# Nanobody swaps against a Prevotella corporis sce7725 family protein

Target, the sce7725 family protein (possibly one domain of it): MYYPLLRGRQFELLALRGLSDDARYRQFVIPIIEPVRLDLKSLQLANDKFAECDCHSYLIVNPSVGEIADDDSPQLISDFLHNPAEKGLAFRPAFLCDEWLLENKGQLKSFNNALLVCMNVNSTSKCKFT

Starting nanobody, numbered sequentially along the chain: QVQLQESGGGLVQAGGSLRLSCAVSGITVSDAYMYWYRQAPGKQRELVAIIYSKGNIKYADSAKGRFTISRDNTKNTVYLQMDNLKPEDTAVYYCNAFKYSNDYWGQGTQVTVSS

All structures and binding outcomes here are computed predictions rather than measurements.

## Step 1: F98N+S101F

Put simply, F98N+S101F is predicted to make this binder stick far less tightly. In the starting CDR3, F98 lies against target K41 and Q44, while S101 touches target L45 and hydrogen-bonds to D48 and the Q44 backbone. The swaps remove a ring at one site and replace a small hydroxyl with a ring at the other. No reliable pose emerges to show which matters, and the starting design remains the current lead.

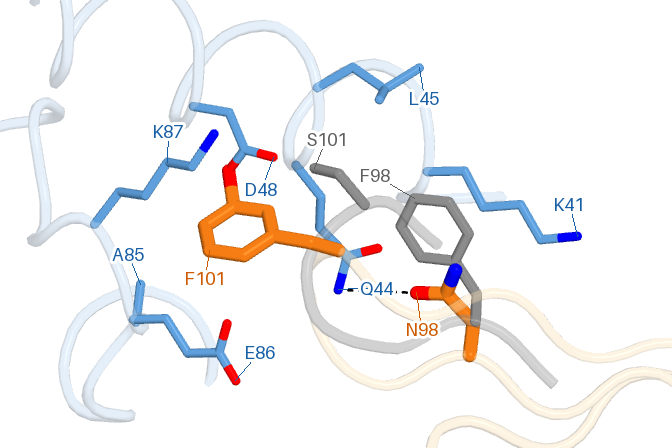
F98N and S101F near target K41, Q44 and D48, with old side chains gray, new ones orange and target residues blue. These views use one predicted model apiece and draw its polar contacts as dashes; the description keeps to bonds found in a majority of the models.

## Step 2: F98N+N102T

Versus the current lead, the F98N+N102T variant is probably the stronger binder. N98 keeps the contact with target K41 and hydrogen-bonds to target Q44, so an amide may suit these polar neighbors better than a ring. Position 102 has no steady target contact before or after, and binder Y35 loses its hydrogen bond to target D39. Both swaps carry forward, with their shares of the gain unresolved.

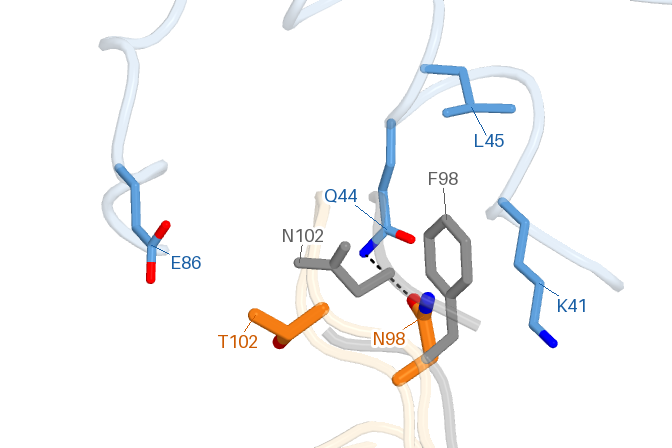
F98N and N102T, shown with target K41, Q44, L45 and E86.

## Step 3: Y33F+Y35F+Y100L

Owing to Y33F+Y35F+Y100L, the modelled complex weakens sharply. In the current lead, CDR1's Y33 rests on target L40, Q44 and F80, and Y35 on target D39 and K41. Binder Y100 meets target Q44, N47 and A85. All these tyrosines lose their hydroxyls, which may matter on such a polar surface, but the variant has no dependable pose and is dropped.

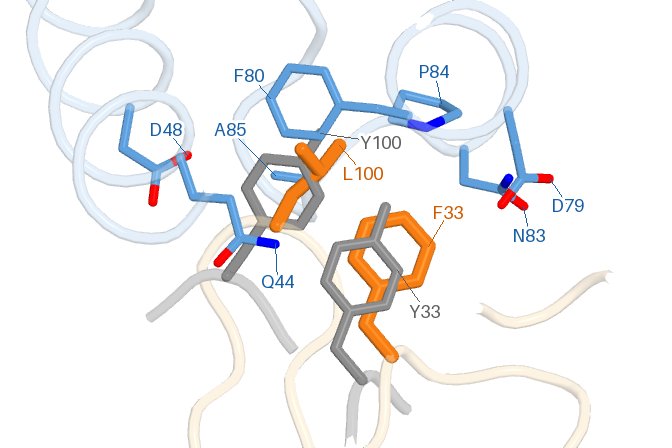
Y100L and Y33F near target Q44, F80 and A85.

## Step 4: Y52T+N98D+Y100T

Assuming the binder acquires Y52T+N98D+Y100T, the complex is expected to be much less stable. CDR2's Y52 normally hydrogen-bonds to the target L38 backbone and covers L40 and L76, a span threonine probably cannot match. N98D puts a charge beside target K41 and Q44, and Y100T shortens another contact residue. Without a credible pose the causes cannot be separated, and the current lead stays.

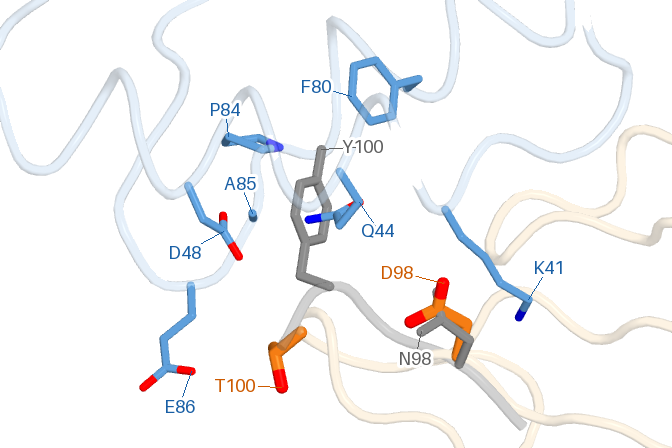
Y100T and N98D near target K41, Q44 and A85.

## Step 5: K54R+Y100G

Flagging K54R+Y100G: probably indistinguishable from the current lead. In CDR2, R54 adds a salt bridge to target D79, which lysine only touched. G100 gives up the tyrosine's contacts and merely grazes target Q44 and D48. Either the effects cancel or both are small, and the ring at 100 seems dispensable. Neither swap is kept.

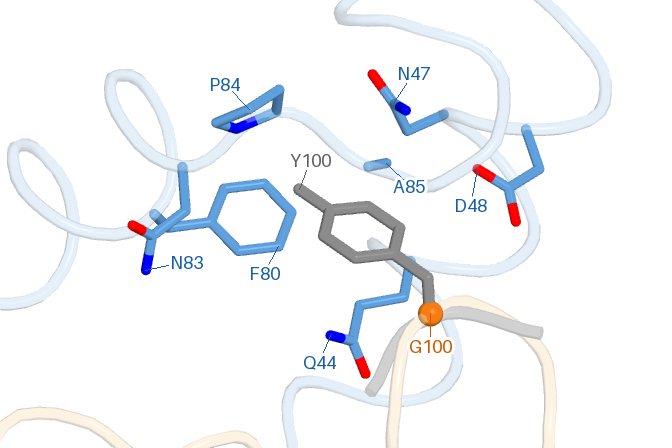
Y100G near target Q44, N47 and D48.

## Step 6: Y33F+Y35N

Put simply, Y33F+Y35N is predicted to loosen binding greatly. F33 keeps the ring that faced target L40 and F80 but lacks the hydroxyl, while N35 is polar but perhaps too short to cover target D39 and K41. No convincing pose forms, and the pair is discarded. With position 100 untouched this time, changing the CDR1 tyrosines is enough for a large predicted loss.

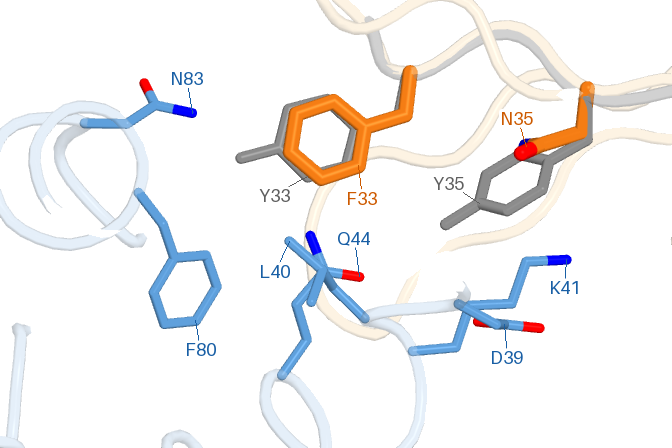
Y33F and Y35N laid onto the earlier design's pose, near target D39, L40, K41 and F80.

## Step 7: Y35K+N56G+S101T

Versus the current lead, the Y35K+N56G+S101T variant is probably a far weaker binder. K35 would bring a positive charge near target K41 as well as D39. G56 removes a CDR2 side chain that hydrogen-bonds to target D72 and leans on L76. Binder S101 only brushes target D48 in the current lead, so it has little to lose. These are inferences without a reliable pose, and nothing carries forward.

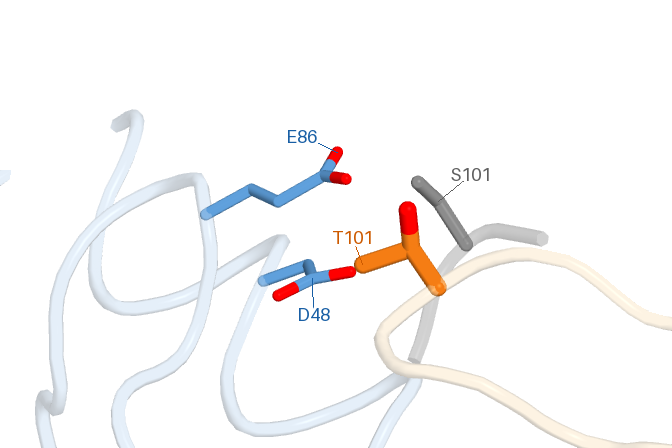
S101T laid onto the earlier design's pose, with target D48 and E86.

## Step 8: Y100K+S101F

Owing to Y100K+S101F, the modelled complex strengthens, and this variant becomes the current lead. F101 settles among target Q44, N47, F80, N83, A85 and L89, taking over the area Y100 occupied, while K100 moves to target P84 and E86. Burying a ring against F80 and L89 plausibly helps.

Elsewhere, binder Y33 and N56 gain hydrogen bonds to target D79 and Q75, respectively. Binder Y33 and Y52 lose touch with target L40, and framework Y37 trades its hydrogen bond to target K41 for packing.

S101F also appeared in step 1, alongside Y100 and N102. The two rings may have competed for one site there, though the N102T difference prevents a firm conclusion.

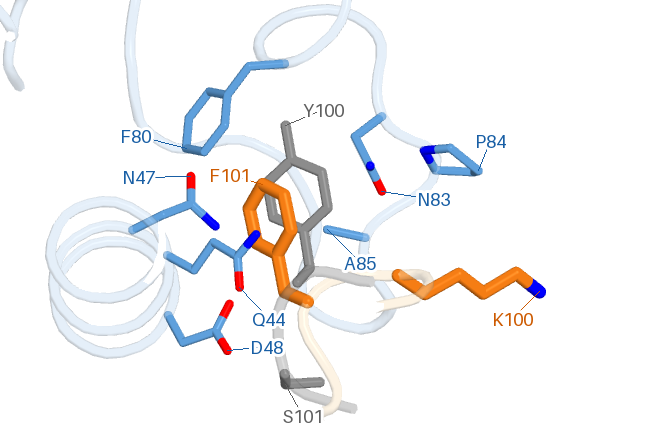
Y100K and S101F near target Q44, F80 and A85, with the old binder laid onto the new pose.

## Step 9: K54R+Y59D

Assuming the binder acquires K54R+Y59D, the complex is expected to be about as stable as before. R54 again forms a salt bridge with target D79 and also lies along Q75. Position 59 hardly reaches target L38 with either side chain. Binder Y33 and N56 lose their new hydrogen bonds, and framework L47 leaves target L38, possibly offsetting the bridge. The current lead is unchanged.

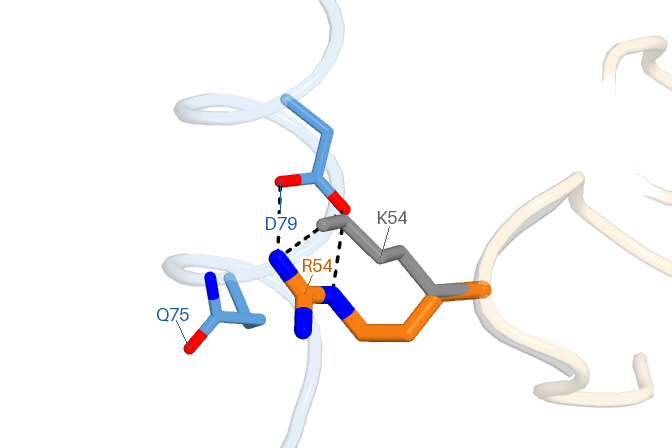
K54R with target Q75 and D79.

## Step 10: S53T+K54R+K58R

Flagging S53T+K54R+K58R: probably tighter than the current lead, which it replaces. K58 sat against target L38 and formed salt bridges with D70 and D72. R58 gives up D70, keeps the rest, and hydrogen-bonds to target S73 and the backbone of E67 and I68. Arginine's broad, donor-rich tip seems well suited to this acidic stretch.

R54 bridges to target D79, while binder positions 53 and 33 lose their hydrogen bonds to it. Binder Y33 and Y52 regain target L40, and Y35 hydrogen-bonds to its backbone. Since earlier K54R variants brought no predicted gain, R58 is a plausible contributor, but it is never tested alone.

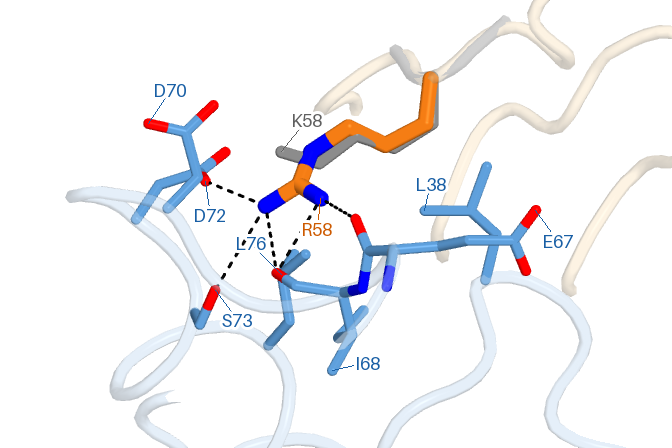
K58R among target L38, E67, I68, D70, D72 and S73.

## Step 11: R58I+F101L

Put simply, R58I+F101L is predicted to make this binder stick much less tightly. Isoleucine can supply neither R58's salt bridge to target D72 nor its side-chain hydrogen bonds. Leucine stays hydrophobic but may fill the site by target F80 and L89 less well than F101. No trustworthy pose results, and both swaps are dropped.

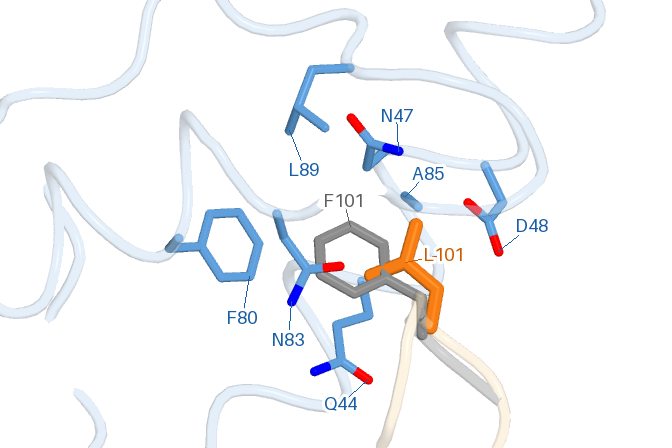
F101L laid onto the earlier design's pose, near target F80, A85 and L89.

## Step 12: Y35F+Y59H

Versus the current lead, the Y35F+Y59H variant is probably much the weaker binder, and it is set aside without a reliable pose. F35 lacks the hydroxyl that presumably makes Y35's hydrogen bond to the target L40 backbone. Position 59 scarcely meets the target and accepted aspartate in step 9, so suspicion falls on Y35F, although histidine could have its own cost.

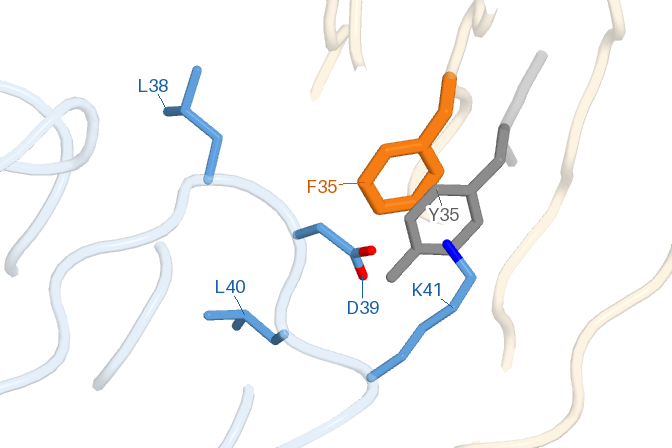
Y35F near target L38, D39, L40 and K41.

## Step 13: Y33H+K100W

Owing to Y33H+K100W, the modelled complex weakens greatly, so the current lead stands. Histidine offers target L40 a smaller, more polar ring than Y33. K100 runs along target P84, A85 and E86, with a backbone-to-backbone hydrogen bond to E86. Bulky tryptophan might disturb that fit or crowd binder F101, but there is no dependable pose to confirm it.

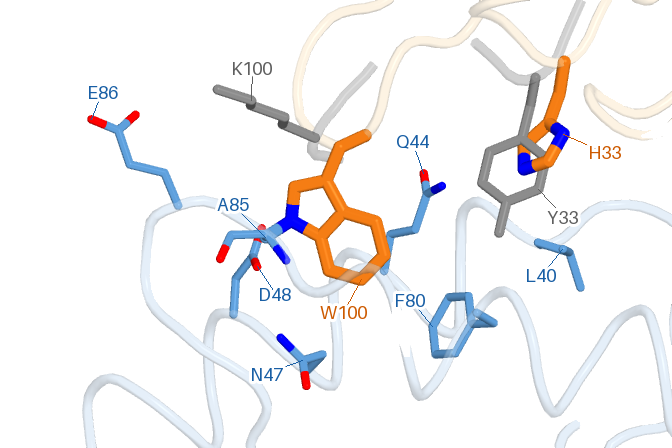
K100W and Y33H near target L40, A85 and E86.

## Step 14: Y35G+Y59W+F101L

Assuming the binder acquires Y35G+Y59W+F101L, the complex is expected to be far less stable. Glycine removes the ring lying on target D39 and K41, tryptophan adds bulk at the interface edge near target L38, and leucine shrinks the side chain facing target F80. The variant finds no credible pose and is not kept.

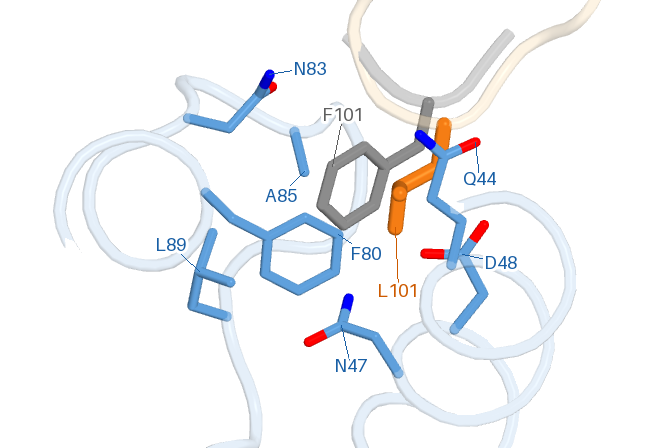
F101L laid onto the earlier design's pose, among target Q44, N47, F80 and L89.

## Step 15: N98T+F101Y

Flagging N98T+F101Y: probably far looser than the current lead. T98 hydrogen-bonds to target K41 in place of Q44. Y101 still meets target Q44, N47, F80 and A85 but loses N83 and L89, and binder K100 slips off target P84. The added hydroxyl may stop the ring from seating fully, though T98 could share the blame. Neither swap is kept.

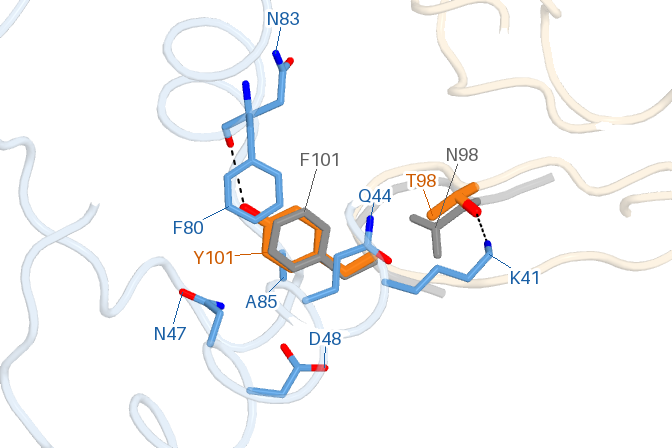
F101Y and N98T near target K41, Q44, F80 and N83.

## What the predictions favor

The best design comes from step 10 and carries S53T+K54R+K58R+F98N+Y100K+S101F+N102T. It has a confidently modelled interface and is predicted to bind far better than the start.

Final sequence: QVQLQESGGGLVQAGGSLRLSCAVSGITVSDAYMYWYRQAPGKQRELVAIIYTRGNIRYADSAKGRFTISRDNTKNTVYLQMDNLKPEDTAVYYCNANKKFTDYWGQGTQVTVSS

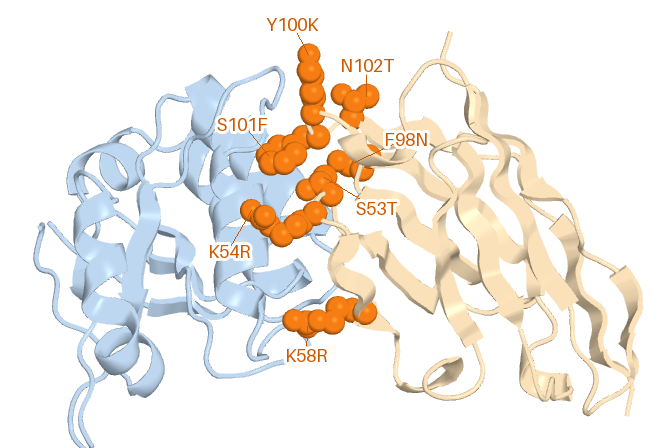
The final complex, with the target pale blue, the binder pale orange and side chains that differ from the start as orange spheres.

Around target L38 to K41, the predictions favor tyrosines at binder 33, 35, 37 and 52, offering rings for packing and hydroxyls for hydrogen bonds. Binder N96 hydrogen-bonds to target K41, and D103 pairs with its charge. Along target E67 to D79, they favor positive charge and hydrogen-bond donors: R58, N56 and, less decisively, R54. In CDR3, they favor an amide at 98 for target Q44, a flexible lysine at 100 along target P84 to E86, and phenylalanine at 101 against target F80 and L89.

The swaps to avoid are replacements of Y33, Y35 or Y52, a hydrophobic residue at 58, a large ring at 100 beside F101, and leucine or tyrosine in place of F101. Each appears only in variants with large predicted losses, but always with other swaps, so the individual costs remain inferences.